The binder covers a patch of a rhodanese domain-containing protein from Thermodesulfobacteriota, where short strands lie beside helices and loops and charged side chains mingle with nonpolar ones. The binder is a nanobody, and its three variable loops are called CDR1, CDR2 and CDR3.

Target sequence: MLRIISSFVGLLISVLPGHAEDDVNIIDIVQTDRLLQDGAVFIDNRLEQKFFLGHIKGAVNLPFFVENDPGNKMTRENLFKAIGDKETVVFYCTGNQRAYHALKQAKQWGVSAEMYWYKNGFEEWKMLKKKIVD

Starting nanobody: DVQLQASGGGSVQAGGSLRLSCVASQNISTFLSMGWYRQVPGSQRERVALINRVQIIYAGSVEGRFTISRDNAKNSIYLQMNNLKPEDSAVYYCRARDRELYWGQGTQVTVSS

Folding the sequences together gives this model.
């Protein structure tokens, strides 16, 4: 009984996993503050309650969750509306990975603005006594 | 303290090509982004092309005709401009960003009909 073995010769042109976070541009607080002064759009991916208690001046609150979560407010339409014709957008959250995943989703939607992740987020902004508005 | 030296401008007829170069005084891998901007008298500078670590972005008016590239070993970026049109005539500026925003001196591109 002869068994034909299928060869998938092309399969091992390895999809090497990217290094974690190598697929986004991370910015520090000095770069973030300068981009704010230069008129970049800021997307705050935190929960609405946290946003109302304090946020970076001019930020648009688009809470980000998995697609089917009723708390998710970052839709393609809402993000594109928030960015408008601006050349640069900054995503931030408290300091965890929510804003990273939001940025990755924006990339899949074809956002043409420069996209940056303020990784240390609002916890650092507040700790270093940067300007906060409510 | 960052210096950017742009070159390669000139006059060409419509349909021609030019290659702009911008040499930085420091390692360009340390910049958050670099790009080419252009300005016609009486207008604001507009972004033509931008390159950062993970993105390349073109203005819609130049997409498919212009190509930005980067050579880290030469601390340089380039703009290959093909199928040039009279509306591409402008002063072209190299820009770099890290903690501050740095501009090179412009180089004139003139495309005649």
């Amino acid at each position: 009984m002869l068994r034909i073995i299928s060869s998938f010769v092309g399969l091992l042109i390895s999809v090497l996993p990217g290094h974690a976070e190598d697929d986004v541009n991370i910015i520090d607080i000095v770069q973030t503050d300068r981009l704010l002064q230069d008129g970049a759009v800021f997307i705050d991916n935190r929960l609405e309650q946290k946003f109302f208690l304090g946020h970076i001046k001019g930020a648009v609150n688009l809470p980000f969750f998995v697609e089917n979560d009723p708390g998710n407010k970052m839709t393609r339409e809402n993000l594109f509306k928030a960015i408008g014709d601006k050349e640069t957008v900054v995503f931030y959250c408290t300091g965890n990975q929510r804003a990273y995943h939001a940025l990755k989703q924006a990339k899949q939607w074809g956002v043409s603005a420069e996209m940056y992740w303020y990784k240390n987020g609002f916890e650092e902004w507040k700790m270093l006594k940067k300007k906060i508005v409510d | 303290d960052v210096q950017l030296q742009a070159s390669g401008g000139g006059s060409v007829q419509a349909g021609g090509s030019l290659r702009l170069s911008c040499v930085a005084s420091q390692n360009i891998s340390t910049f958050l982004s670099m790009g080419w901007y252009r300005q016609v008298p009486g207008s604001q500078r507009e972004r033509v092309a931008l390159i950062n670590r993970v993105q390349i972005i073109y203005a819609g008016s130049v997409e498919g005709r212009f190509t930005i590239s980067r050579d880290n070993a030469k601390n340089s970026i380039y703009l290959q401009m093909n199928n040039l049109k009279p509306e591409d005539s402008a002063v072209y500026y190299c820009r770099a960003r890290d903690r501050e925003l740095y501009w090179g001196q412009g180089t004139q591109v003139t495309v005649s009909s």

Residues are numbered sequentially along each chain, with no antibody numbering scheme. Every structure and binding outcome here is computed, and none has been measured. Each candidate carries mutations in the nanobody and is compared with the best design so far, which at first is the starting sequence.

Q: Leu101 in CDR3 only grazes the target's Arg34. What does Leu101→Phe do?

A: It is expected to reduce affinity sharply, and the starting design stays. The candidate cannot be placed on the target with confidence, so the contacts offer no explanation. A rigid ring may fit this site poorly.

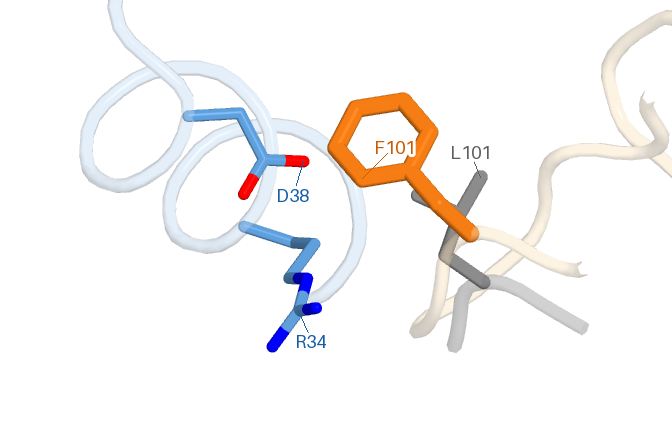
Leu101→Phe beside the target's Arg34 and Asp38, with the old side chain gray, the new one orange and target residues blue, as in all close-ups. Throughout, dashed lines are the polar contacts of just the one model drawn; the text goes by what most predictions agree on, which may be fewer bonds.

Q: Asn52 in CDR2 forms a hydrogen bond with the target's Asn25. How does Asn52→Phe fare?

A: Predicted affinity falls steeply, and the mutation is dropped. Again no reliable binding arrangement emerges. One possibility is that the aromatic ring is too bulky for the space that asparagine occupied.

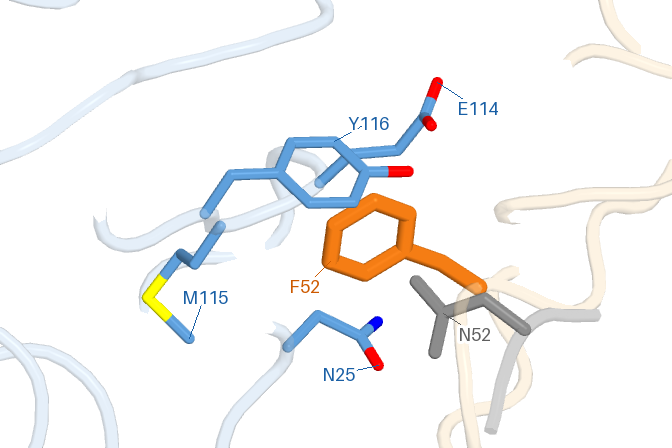
Asn52→Phe, laid onto the earlier design's pose, with the target's Asn25, Glu114, Met115 and Tyr116.

Q: Arg99 in CDR3 rests against the target's Val30. What follows from Arg99→Gly?

A: This is expected to enhance affinity, and the candidate becomes the best design so far. Gly99 only brushes the target's Arg34 and Asp38, while the binder's Ser33 gains a hydrogen bond to the target's Glu114. Removing a long, positive side chain near Arg34 may ease repulsion and let the loop settle.

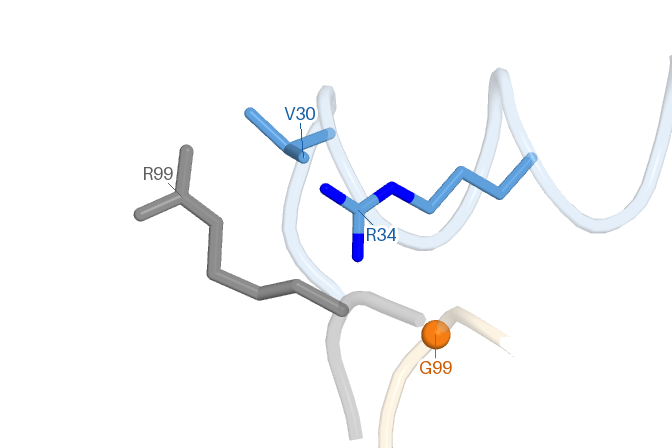
Arg99→Gly with the target's Val30 and Arg34.

Q: Arg53 in CDR2 lies against the target's Asp22 and hydrogen-bonds to the backbone of Asp22 and Val24. What is the effect of Arg53→Lys?

A: The prediction is enhanced affinity, so Lys53 is carried forward alongside Gly99. Lysine keeps the positive charge but gives up those bonds, making only faint contact with the target's Asn25. The contacts do not explain the gain.

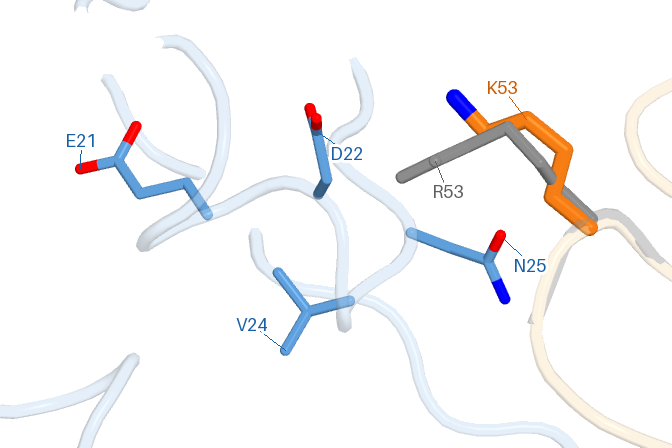
Arg53→Lys with the target's Glu21, Asp22, Val24 and Asn25.

Q: Asn52 still hydrogen-bonds to the target's Asn25, and Glu100 in CDR3 forms a salt bridge with the target's Arg34. What happens with Asn52→Leu and Glu100→Asn together?

A: The pair is expected to enhance affinity, and both mutations join the best design so far. Leu52 nestles against the target's Asn25, Glu114 and Tyr116, and Asn100 leans on Arg34. The binder's Lys53 and Val54 gain backbone hydrogen bonds to Asn25, although its Arg47 loses hold of the target's Glu87 and its Gln55 stops pressing on Glu114. Leucine may fill a space too tight for phenylalanine, but neither mutation can be credited alone.

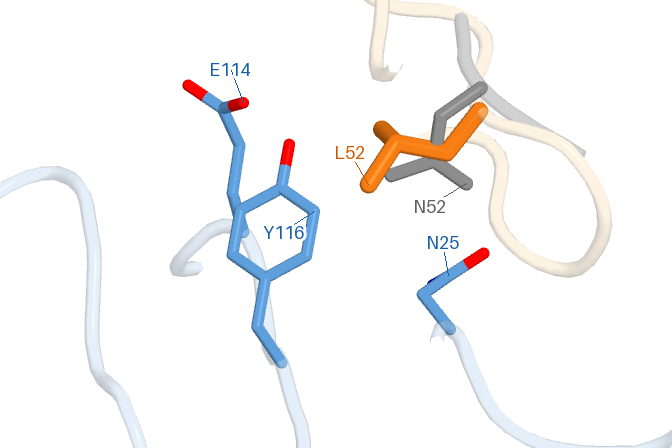
Asn52→Leu with the target's Asn25, Glu114 and Tyr116.

Q: In CDR3, Asp98 has a salt bridge to the target's Arg34, and Gly99 lightly touches Arg34 and Leu35. What comes of Asp98→Tyr with Gly99→Asn?

A: Affinity is expected to stay about the same, and neither is kept. Tyr98 has no lasting contact with the target, and Asn99 only skims Arg34. The salt bridge seems dispensable, unless the two mutations offset each other.

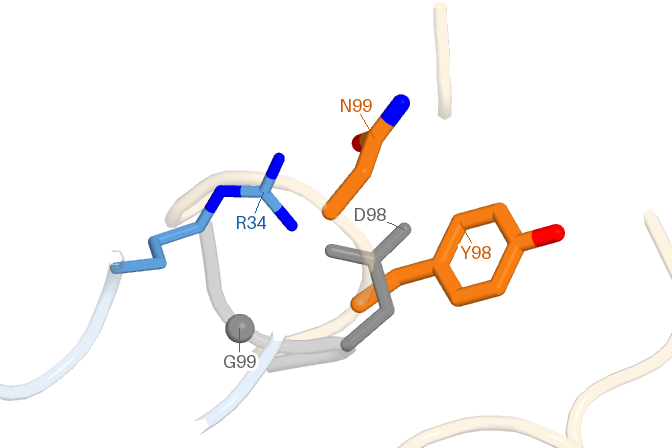
Asp98→Tyr and Gly99→Asn with the target's Arg34.

Q: Leu50 in CDR2 sits against the target's Glu114, and Asn100 against the target's Arg34. How do Leu50→Phe and Asn100→Lys compare?

A: Together they are expected to reduce affinity, so both are left behind. Phe50 hardly reaches Glu114, and Lys100 makes no steady contact. The ring may fit less well than leucine, or Arg34 may repel the lysine, and this candidate cannot separate the two.

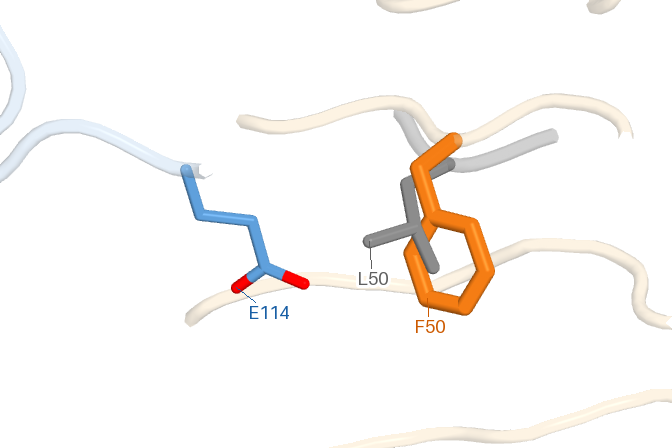
Leu50→Phe with the target's Glu114.

Q: Arg95 in CDR3 forms a salt bridge with the target's Glu114. What does Arg95→Asn bring?

A: Reduced affinity is predicted, and Arg95 stays. Asn95 has no stable contact with the target. The binder's Ser33 also loses its bond to Glu114 and its Ile57 leaves the target's Ala113, though Arg47 returns to Glu87. Asparagine probably lacks the reach and charge needed to hold Glu114.

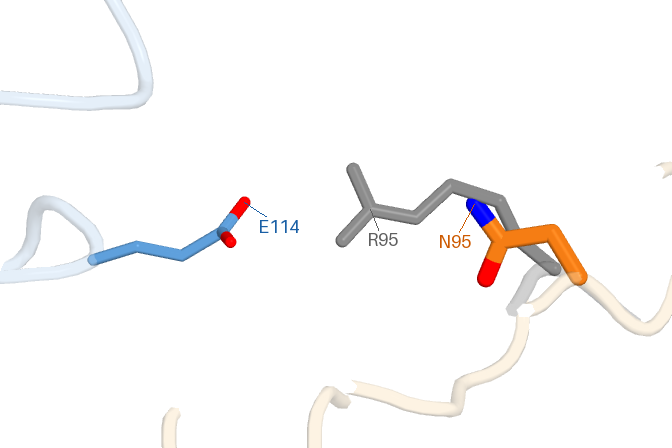
Arg95→Asn with the target's Glu114.

Q: Arg97 in CDR3 lies on the target's Leu35 and forms salt bridges with Asp38 and Glu114. What is the result of Arg97→Phe?

A: A large reduction in affinity is expected, and the candidate is discarded. Phe97 touches the target's Arg34 and Leu35 but cannot pair with either acid. The binder's Ser33, Ile57 and Asp98 lose contacts too, while Arg47 regains Glu87. Arginine likely suits this site because its stem covers nonpolar surface while its tip links the negative charges.

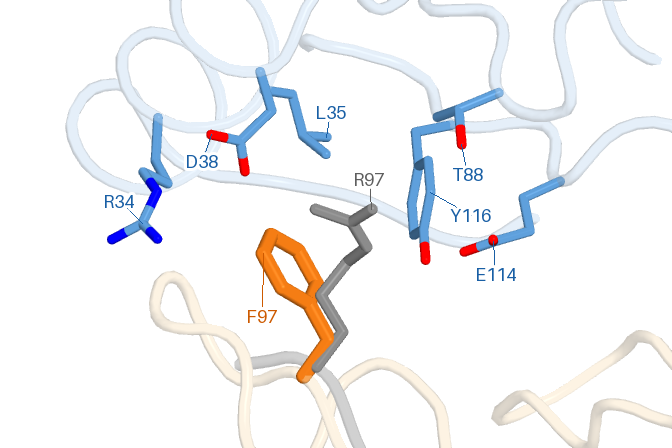
Arg97→Phe with the target's Arg34, Leu35, Asp38, Thr88, Glu114 and Tyr116.

Q: Asp98 pairs with the target's Arg34. What if Asp98→Arg reverses its charge?

A: Predicted affinity is essentially unchanged, and Asp98 is retained. Arg98 just grazes the target's Gln31. The binder's Asn100 gains a hydrogen bond to Arg34, and Ser33 loses its bond to Glu114. As with tyrosine, the result suggests that the salt bridge at position 98 contributes little.

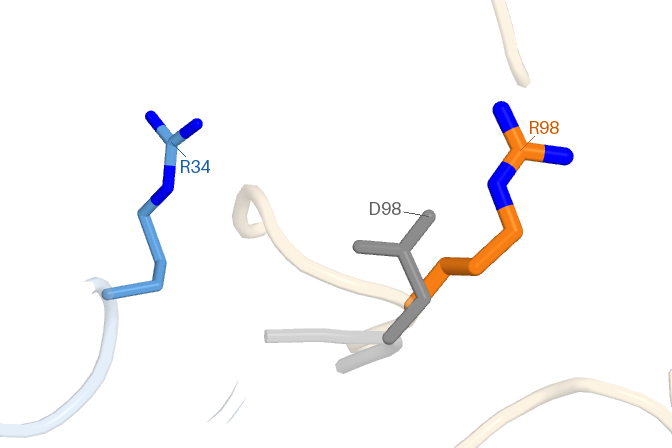
Asp98→Arg with the target's Arg34.

Q: Ile57 in CDR2 lies across the target's Ser112, Ala113 and Glu114. Where does Ile57→Tyr lead?

A: It is expected to reduce affinity and is not adopted. Of those residues, Tyr57 keeps only Ser112. A compact, branched side chain seems to follow this stretch of the target more closely than a long, flat ring does.

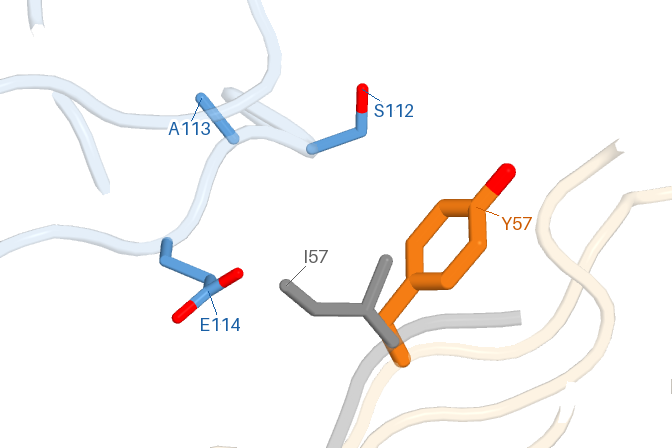
Ile57→Tyr with the target's Ser112, Ala113 and Glu114.

Q: Asp98 bridges to the target's Arg34, and Gly99 brushes Arg34 and Leu35. What do Asp98→Asn and Gly99→Arg do together?

A: They are expected to reduce affinity greatly, so the best design so far stands. Asn98 has no steady partner, and Arg99 returns to the target's Val30. The binder's Ser33 loses Glu114 and Ile57 loses Ala113, while Asn100 bonds to Arg34. Arg99 is the likelier cause, since removing it helped earlier and position 98 has tolerated change, but Asn98 may contribute.

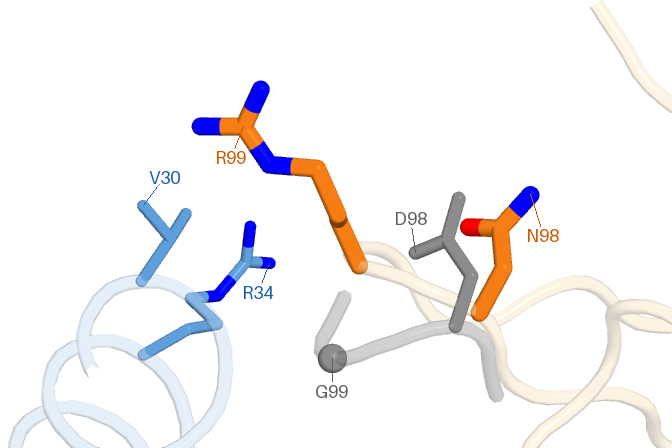
Gly99→Arg and Asp98→Asn with the target's Val30 and Arg34.

Q: Gln55 in CDR2 hydrogen-bonds to the backbone of the target's Ala113 and Met115, and Leu101 sits just within reach of the target's Asp38. What about Gln55→Phe with Leu101→His?

A: The predicted outcome is a steep reduction in affinity, and neither is kept. Phe55 meets the target's Leu103, Lys107 and Met115, and His101 hydrogen-bonds to Asp38. The binder's Arg97 gains a bond to Thr88 but leaves Leu35, and its Ile57 slips off Ala113 and Glu114. Losing glutamine's backbone bonds may be costly, but a ring at position 101 fared badly before, so either mutation could be responsible.

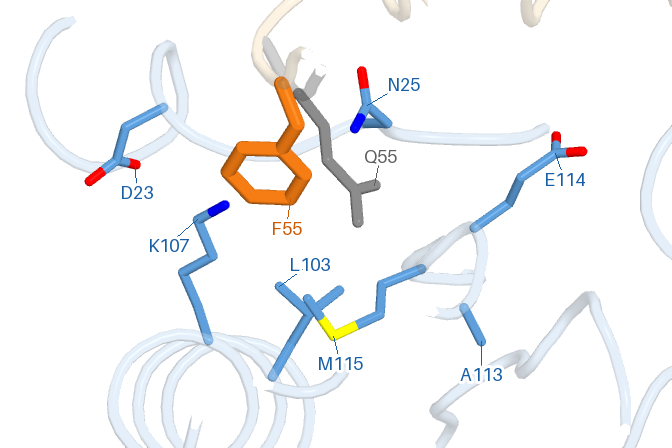
Gln55→Phe with the target's Asp23, Asn25, Leu103, Lys107, Ala113, Glu114 and Met115.

Q: Gly99 has only light contact with the target's Arg34 and Leu35. How does Gly99→Lys fare by itself?

A: Lysine is expected to reduce affinity, and glycine stays. Lys99 reaches the target's Val30, as arginine did. The binder's Asp98 loses its salt bridge to Arg34, and Asn100 gains a hydrogen bond there. Taken with the arginine and asparagine results, this suggests that long, positive side chains suit position 99 poorly.

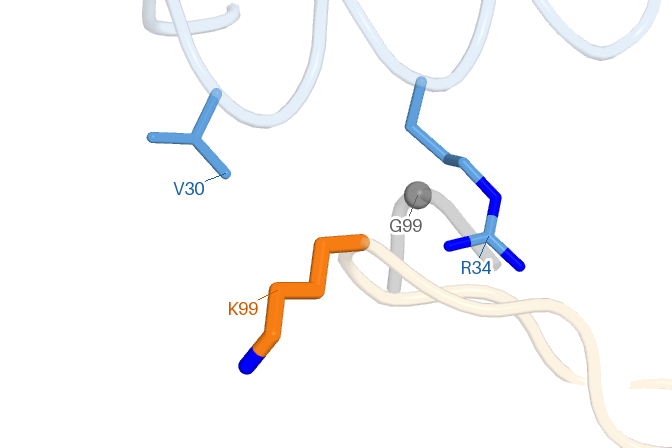
Gly99→Lys with the target's Val30 and Arg34.

Q: Val54 in CDR2 touches the target's Asp23, Val24 and Asn25, with a backbone hydrogen bond to Asn25. What does Val54→Thr change?

A: Little or no change in affinity is expected, so Val54 remains. Thr54 keeps those contacts and adds a side-chain hydrogen bond to Asn25 and a backbone one to the target's Lys107. The binder's Gln55 settles against Met115, but Lys53 loses its bond to Asn25. Threonine is shaped much like valine, and the gains and losses may cancel.

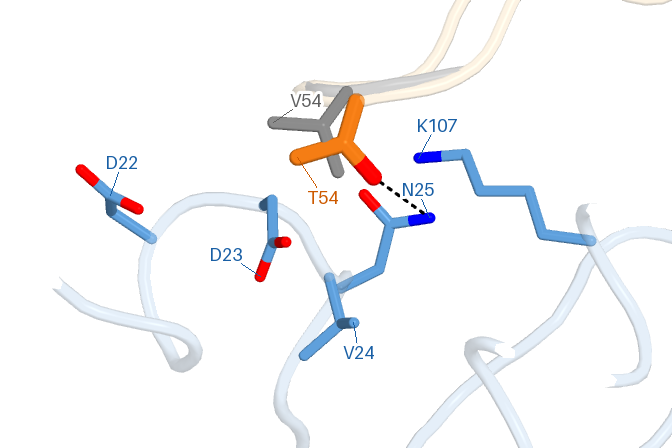
Val54→Thr with the target's Asp22, Asp23, Val24, Asn25 and Lys107.

Q: Ile57 covers the target's Ser112, Ala113 and Glu114. What follows from Ile57→Gln?

A: Affinity is expected to drop markedly, and isoleucine is kept. Gln57 hydrogen-bonds to the backbone of the target's Val111 and still touches Ser112, but like tyrosine it abandons Ala113 and Glu114. The new bond apparently cannot replace that close nonpolar fit.

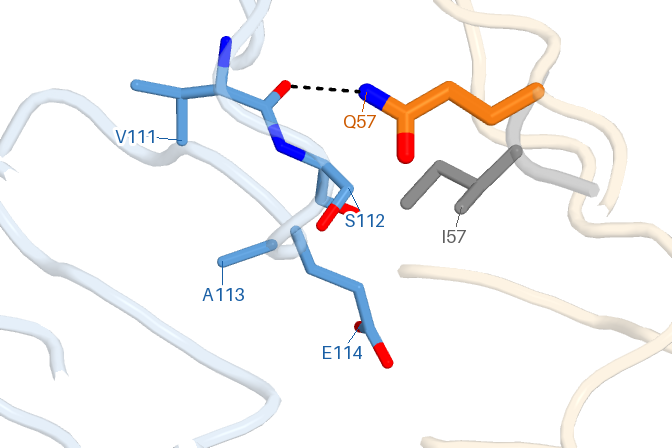
Ile57→Gln with the target's Val111, Ser112, Ala113 and Glu114.

Q: Leu32 in CDR1 rests against the target's Ile27, Gln31 and Tyr116. What is the effect of Leu32→Ile?

A: Predicted affinity holds roughly level, and the mutation is not carried forward. Ile32 keeps Ile27 and Tyr116 but misses Gln31, and the binder's Ile57 loses the target's Ala113. Either isomer seems able to cover this nonpolar spot.

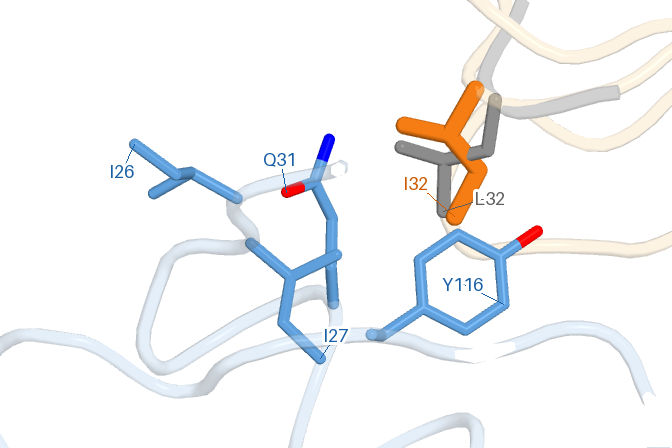
Leu32→Ile with the target's Ile26, Ile27, Gln31 and Tyr116.

The best design overall carries Asn52→Leu, Arg53→Lys, Arg99→Gly and Glu100→Asn. Its interface is modelled with confidence, and it is expected to enhance affinity greatly over the starting nanobody.

Final nanobody: DVQLQASGGGSVQAGGSLRLSCVASQNISTFLSMGWYRQVPGSQRERVALILKVQIIYAGSVEGRFTISRDNAKNSIYLQMNNLKPEDSAVYYCRARDGNLYWGQGTQVTVSS

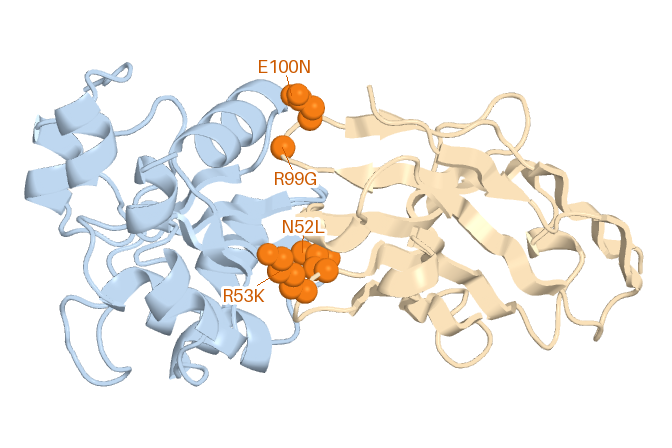
The whole final complex, with the target pale blue, the binder pale orange and side chains that differ from the start as orange spheres.

The predictions favor a binder built around the target's Glu114, with arginines at binder positions 95 and 97, the latter also reaching Asp38. Around these charges they favor aliphatic side chains: isoleucine at 57 along the target's Ser112 to Glu114, and leucine or isoleucine at 32 against Ile27 and Tyr116. Lysine is preferred to arginine at 53, and valine and threonine serve about equally at 54. Leu52, Asn100, Leu50 and the backbone-binding Gln55 belong to the favored design, though their support comes from paired mutations.

Near the target's Arg34, the predictions favor glycine over lysine or arginine at binder position 99, while position 98 is tolerant. They argue against phenylalanine at 52, 97 or 101, against tyrosine or glutamine at 57, and against trading the Glu114 salt bridges or a close nonpolar fit for new contacts elsewhere.